The starting design is a 93-residue minibinder that sets two helices against the strands and loops of its target, a YbaY family lipoprotein from Pseudomonadota.

Target sequence: MAKIEGTVFYRERIALPPNAVVEIQLEDVSRADAMATVMATLTLNSENGPPYAFSIDYDPARIDSRMTYALRASIRVDDKLMFTTMDYTDPFSGNPVSVLVRRVPSNP

Starting design: QEYSKEERERLRKGYMETRKEQFKEFEKEVKKNGKGNAEEFAKKQVKNARFYKKQGMSAEDLKEMYLILKEYFKQFNLPIDKEIEKEWEKLIQ

This is the structural model for those sequences.
Amino acid sequence: MAKIEGTVFYRERIALPPNAVVEIQLEDVSRADAMATVMATLTLNSENGPPYAFSIDYDPARIDSRMTYALRASIRVDDKLMFTTMDYTDPFSGNPVSVLVRRVPSNP
Amino acid sequence: QEYSKEERERLRKGYMETRKEQFKEFEKEVKKNGKGNAEEFAKKQVKNARFYKKQGMSAEDLKEMYLILKEYFKQFNLPIDKEIEKEWEKLIQ
Repeated sequence: MAKIEGTVFYRERIALPPNAVVEIQLEDVSRADAMATVMATLTLNSENGPPYAFSIDYDPARIDSRMTYALRASIRVDDKLMFTTMDYTDPFSGNPVSVLVRRVPSNP
Repeated sequence: QEYSKEERERLRKGYMETRKEQFKEFEKEVKKNGKGNAEEFAKKQVKNARFYKKQGMSAEDLKEMYLILKEYFKQFNLPIDKEIEKEWEKLIQ
């Protein structure tokens, strides 16, 4: 197994309660006509605020340099989606990787 | 990842607001530095669009994103790479 290390962070000045749940997924997003394939997933519970440090394991034999991979992250409080990735994040662009999540707007 | 109808509507709004913010940031770079890195910005927007499509963004929303990108590049007299145009055409089918 290989590792991707990084942080999940947001820029909004919002404090979340200690029961916030951070989910990070490594995805193969290569096929325009298909759903993403989840290659690895990690769930974190943290009493601390961002940045949320993570290390996600993956099978390097499943990685093809010709394909496109993405990191997706979300933060939920009591199952309510509070933040998610809204920008493409290349999991292999460097070490460590910073994953920006943005506040999901409330309904009007 | 599965999202409720309510979550999908919130996500659509968030994705569109994020796009507008990114174009505003690019505009600031062009004004400050003359042109900015237009090719890199356009490549990044294709990757963002592909990512949004995987999150259930509609073809109409993706087409709107592409039209805004084209209008911005026309405004600054910047060409869009043909390979980037092909990628967008695939996404908005």

All structures and binding effects here are computed rather than measured, so they may be mistaken.

On the binder's first helix, E7 forms a salt bridge with target R76, R10 hydrogen-bonds to the target backbone, and L11 rests on target L81 and V104. Further along, Q22 hydrogen-bonds to target D87. On the second helix, F51 lies across target A70, R72, T85 and D87, while the binder's N48, R50, Y52 and K54 bond to the backbone of the target's loops. This design is the first incumbent, the best so far, on which candidates are built and against which they are judged.

With L11Y+Q22I, predicted binding goes down sharply. The candidate has no reliable placement, so only the old contacts can guide us. Tyrosine may be too bulky for leucine's spot against target L81 and V104, and isoleucine cannot make glutamine's hydrogen bond to target D87. Either edit could be responsible.

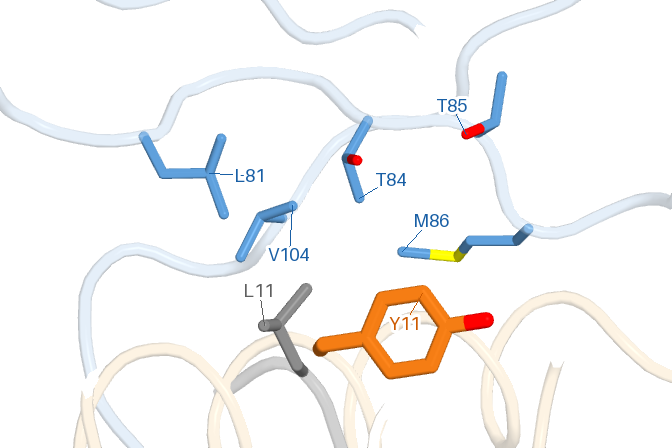
L11Y, with the old side chain gray, the new one orange, and target L81, M86 and V104 among the residues in blue. In every panel, a dashed line is a polar contact in that particular model; the discussion ignores those that don't recur across predictions.

Bearing R10E, the binder is predicted to hold the target less strongly. Arginine hydrogen-bonds to the backbone of target L81, V104 and P105, whereas glutamate merely leans on target P105 and S106. A carboxylate cannot donate hydrogen bonds to backbone carbonyls, which probably explains the loss.

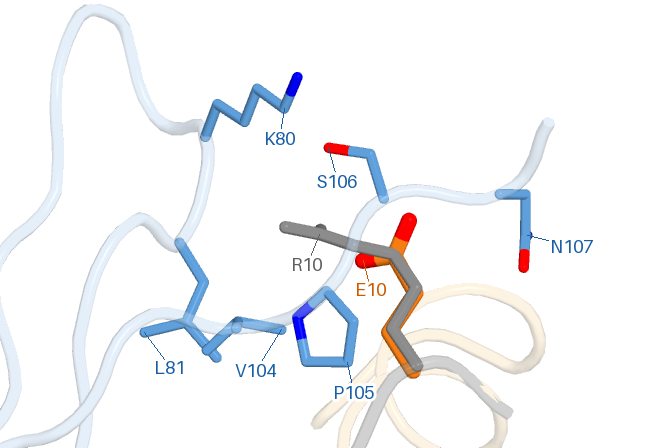
R10E beside target K80, L81 and the V104 to N107 stretch.

The binder with E7L+Q22Y+R50G is a far weaker predicted hit than the incumbent. It cannot be placed with confidence. Leucine gives up the charge that pairs with target R76, tyrosine brings a large ring to the contact with target D87, and glycine removes the side chain that bonds to the backbone of target S30. Their effects cannot be separated.

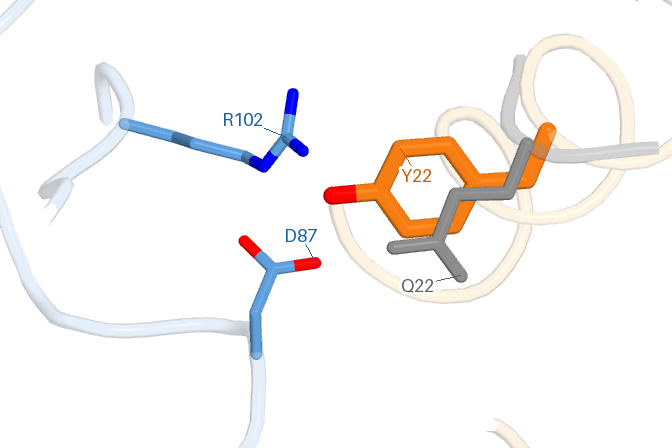
Q22Y near target D87 and R102, with the variant laid onto the earlier design's pose.

Computed binding strength for R10E+G14A is lower than for the incumbent. On the first helix, alanine's methyl group reaches target M86 and P105, which glycine only grazes. But E10 hardly meets the target's V104 to N107 loop, and binder K13 slips off target P105. The added packing apparently cannot make up for the missing arginine.

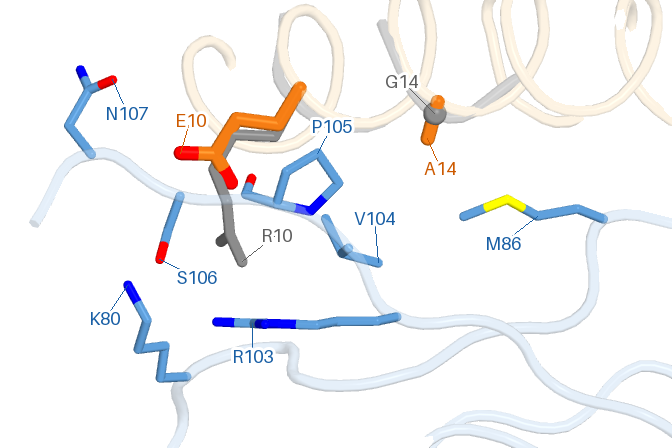
R10E+G14A with target K80, M86 and R103 through N107.

Introduce R10E+T18Y and you get a decline in predicted binding. Position 10 again loses its hydrogen-bond donors, and further along the helix a bulky ring replaces the threonine lying against target R102. No dependable arrangement emerges, and since R10E is unfavorable alone, we learn little about the tyrosine.

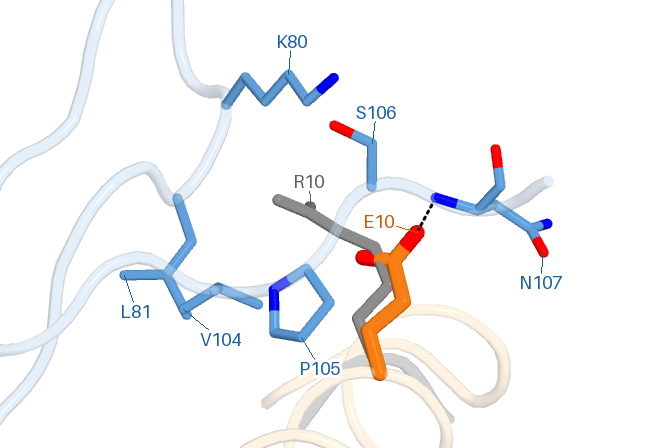
The R10E edit with target L81, V104, P105 and their neighbors.

With E21R, modelled binding falls steeply. In the incumbent, this first-helix glutamate only brushes target R102, yet the candidate has no convincing position on the target. Repulsion between the arginines is conceivable, but so faint a contact does not explain so large a loss.

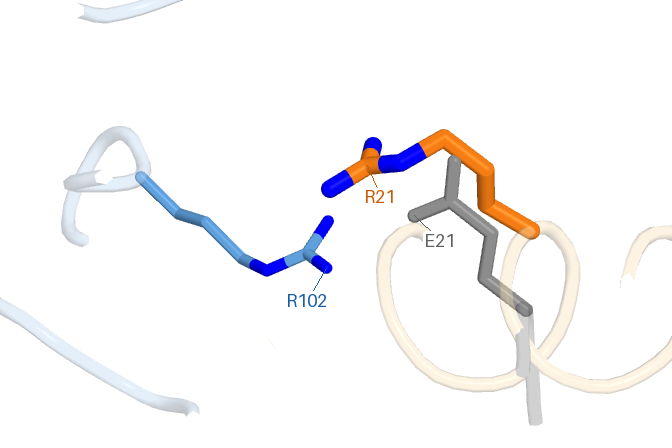
E21R and target R102, with the variant superimposed on the earlier design's pose.

Carrying E7K+R10E, the binder is expected to bind less strongly. The salt bridge to target R76 goes, as do the backbone bonds from binder R10. K7 just skims target L81 and V104, and E10 scarcely reaches target V104 to S106. Exchanging the charges preserves the helix's net charge, which suggests that what counts is where each side chain sits.

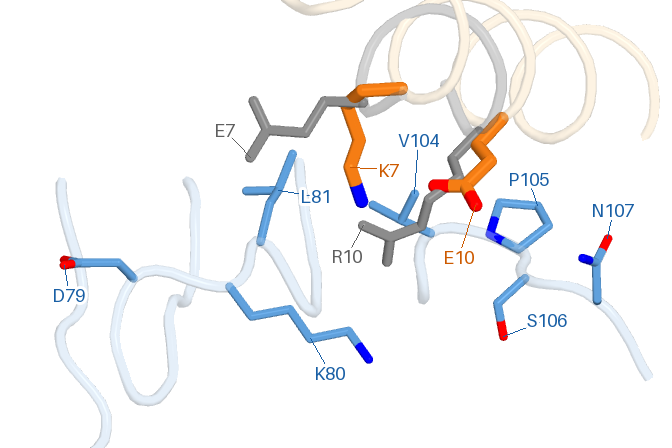
E7K+R10E among target D79 to L81 and V104 to N107.

Predicted binding strength for Y15F is higher than for the incumbent. Tyrosine at this first-helix position makes only glancing contact with target M86, while phenylalanine settles against it. Dropping the hydroxyl plausibly gives the nonpolar methionine a better partner. Binder E9 also meets target P108, and binder R10 adds a bond to the backbone of target S106, though it comes near the like charge of target K80. Y15F is carried forward.

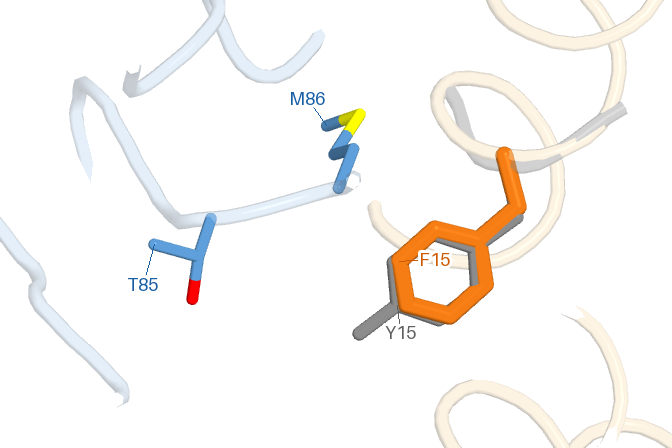
Y15F next to target T85 and M86.

Introduce E7R+N48E+F51Y and the prediction is a large decline in binding. The candidate finds no trustworthy fit. Judging from the incumbent, R7 would face target R76 with a like charge, E48 would replace an amide bonded to the backbone of target Y88, and Y51 would add a hydroxyl to the ring covering target A70 and R72. Any of these could contribute.

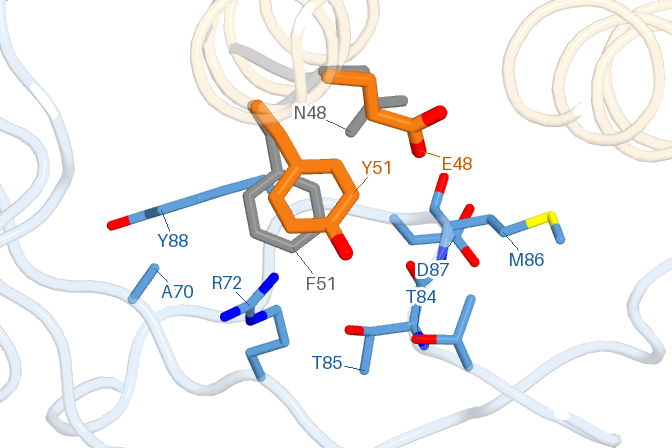
N48E+F51Y near target A70, R72 and T84 to Y88, overlaid on the earlier design's pose.

With E21Y, computed binding drops a long way. Again a marginal contact with target R102 gives way to an uncertain placement. Tyrosine is neutral, so charge repulsion cannot account for both edits at this position, and the contacts leave its sensitivity unexplained.

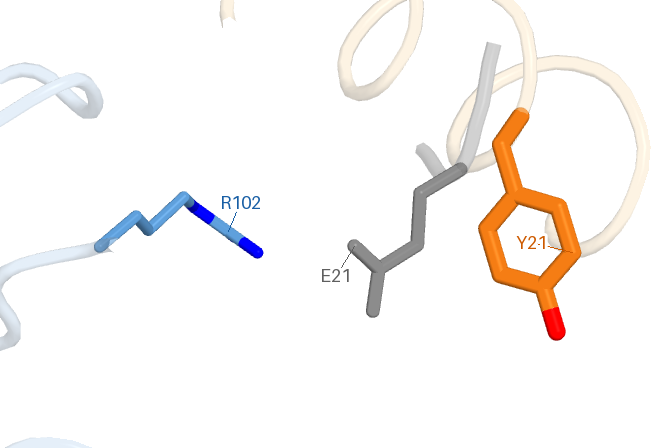
E21Y beside target R102, with the variant set onto the earlier design's pose.

Bearing E7K alone, the binder is predicted to bind much less strongly. Lysine puts a positive charge where glutamate pairs with target R76, and no well-defined complex results. This isolates position 7, and the likely reading is that the target's arginine favors an acidic partner.

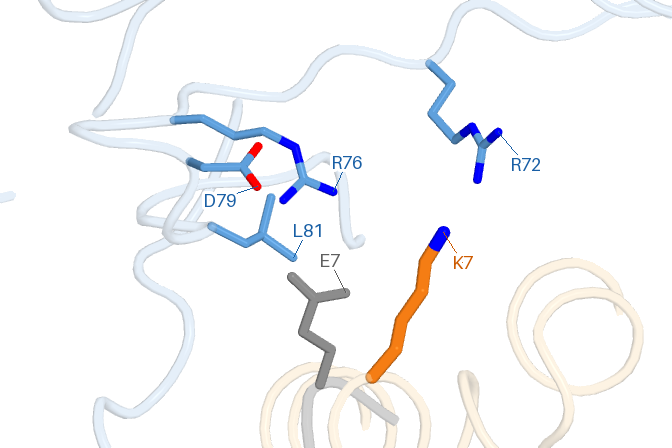
E7K with target R72, R76, D79 and L81, laid onto the earlier design's pose.

The binder with F51W+Y52V is a far stronger predicted hit than the incumbent. Tryptophan keeps phenylalanine's contacts with target R72, T85 and D87, and trades target A70 for M86 and Y88. Valine surrenders tyrosine's bond to the backbone of target M86 and nearly all its packing there. Meanwhile, binder N48 gains a hydrogen bond to target D87. The broad indole may cover this patch better, with its smaller neighbor making room, but neither edit is tested alone. Both join Y15F in the incumbent.

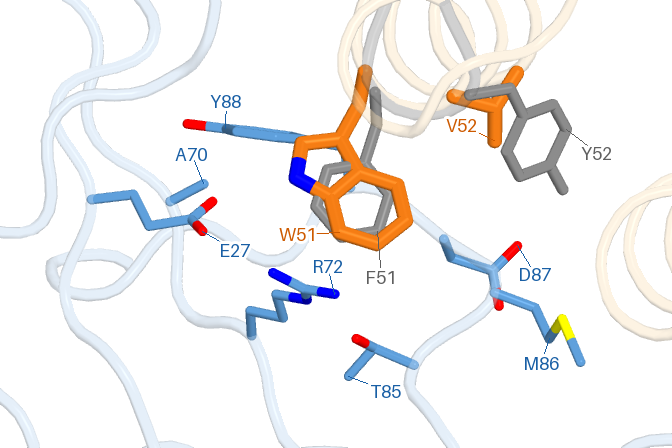
F51W+Y52V against target A70, R72 and T85 through Y88.

Modelled binding strength for Q1W+K13F+Q22R is far lower than for the incumbent. At the binder's N-terminus, glutamine touches target R72, whereas tryptophan spreads over target E23, Q25 and R72 to S74. However, F13 loses lysine's hold on target P105, and R22, though it turns the hydrogen bond with target D87 into a salt bridge, sits close to the positive target R102. Binder N48 also loses its bond to target D87. These costs may outweigh the gains, so an extensive new contact is no guarantee of progress.

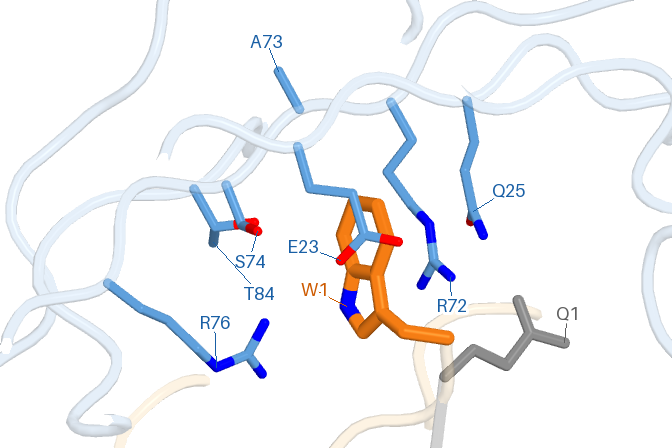
Q1W with target E23, Q25 and R72 to S74.

Introduce E2H+E6K+Q22N and you get an improvement in predicted binding. In the binder's N-terminal loop, E2 has no lasting partner, but histidine hydrogen-bonds to target Q25 and E27 and lies against target R72. K6 loses glutamate's faint touch on target N107, and the shorter N22 keeps the bond to target D87. Binder Y3 gains a bond to target T84, while binder E21 loses a salt bridge to target R102 that the incumbent has acquired. Histidine should suit the acidic target E27 better than glutamate does, though the credit cannot be divided. All three edits are carried forward.

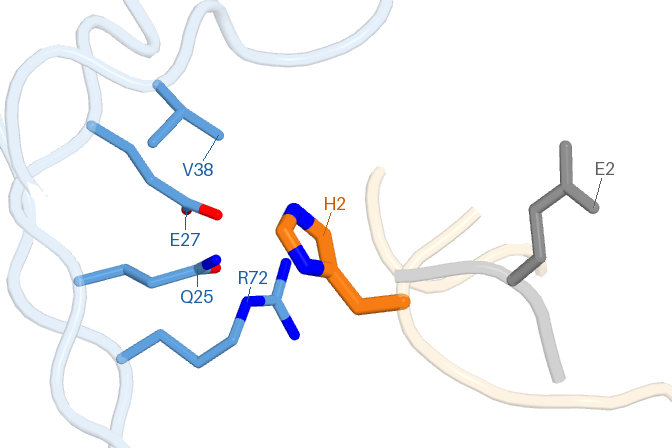
E2H beside target Q25, E27, V38 and R72.

With N22Y+K54M, predicted binding goes down. Tyrosine retains the bond to target D87 and adds one to target R102. On the second helix, methionine keeps lysine's contact with target V29 and reaches target A32, but forfeits the bonds to the backbone of target R31 and A34. That forfeit is a plausible cause, although a cost from the tyrosine cannot be excluded.

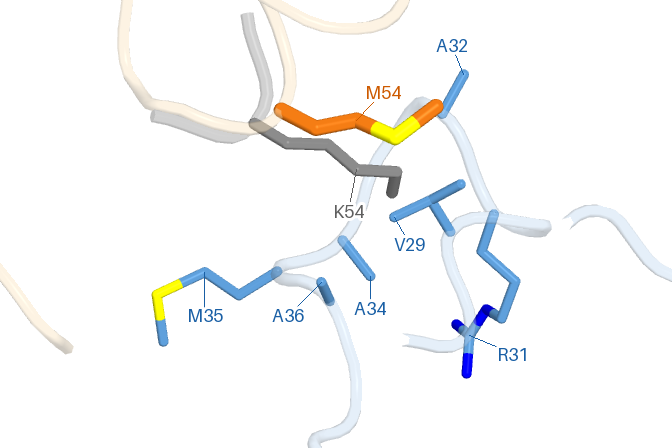
K54M with target V29, R31, A32 and A34.

Bearing E7Y+K13V+W51I, the binder is expected to bind far less strongly. Y7 loses the salt bridge to target R76 and finds no stable replacement, and V13 withdraws from target P108 and almost entirely from P105. Isoleucine still touches target D87 and Y88, but misses target A70 and R72, both of which tryptophan covers in this incumbent. Binder H2 also loses its bond to target Q25, so the damage is probably shared.

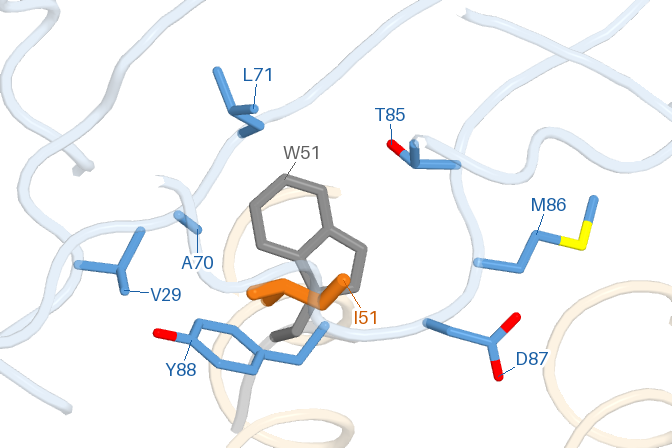
W51I near target A70, L71 and T85 through Y88.

The best design overall is therefore E2H+E6K+Y15F+Q22N+F51W+Y52V, which has a confidently modelled interface and is predicted to bind far better than the start.

Final design: QHYSKKERERLRKGFMETRKENFKEFEKEVKKNGKGNAEEFAKKQVKNARWVKKQGMSAEDLKEMYLILKEYFKQFNLPIDKEIEKEWEKLIQ

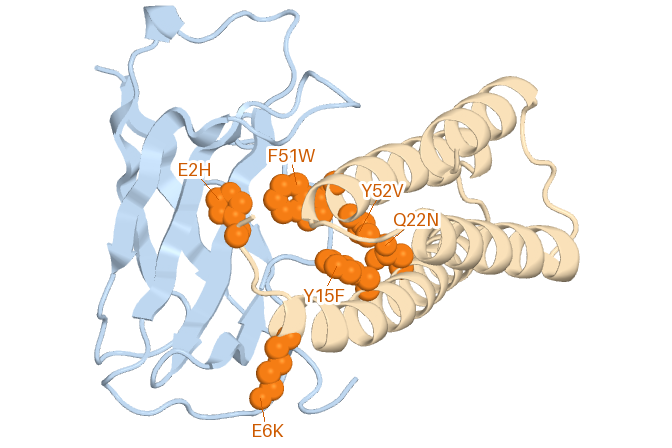
The whole final complex, with the target pale blue, the binder pale orange, and side chains that differ from the start as orange spheres.

On the binder's first helix, the predictions favor an acid at position 7 facing target R76, arginine at 10 donating hydrogen bonds to the target backbone, and phenylalanine over tyrosine at 15 against target M86. They also favor keeping glutamate at 21, for reasons the contacts do not reveal. Each of these preferences rests on an edit made alone.

The other preferences come from combined edits and are less certain. They point to tryptophan at 51, paired with valine at 52, spanning target A70, R72, D87 and Y88, and to histidine at 2 bonding to target Q25 and E27. Leucine at 11 suits the nonpolar target L81 and V104, small amides at 22 and 48 suit target D87, and lysines at 13 and 54 serve target P105 and the backbone of target R31 and A34, respectively. The predictions discourage reversing the charges at binder positions 7 and 10, putting arginine or tyrosine at 21, and assuming that a bulkier side chain with more contacts will bind better.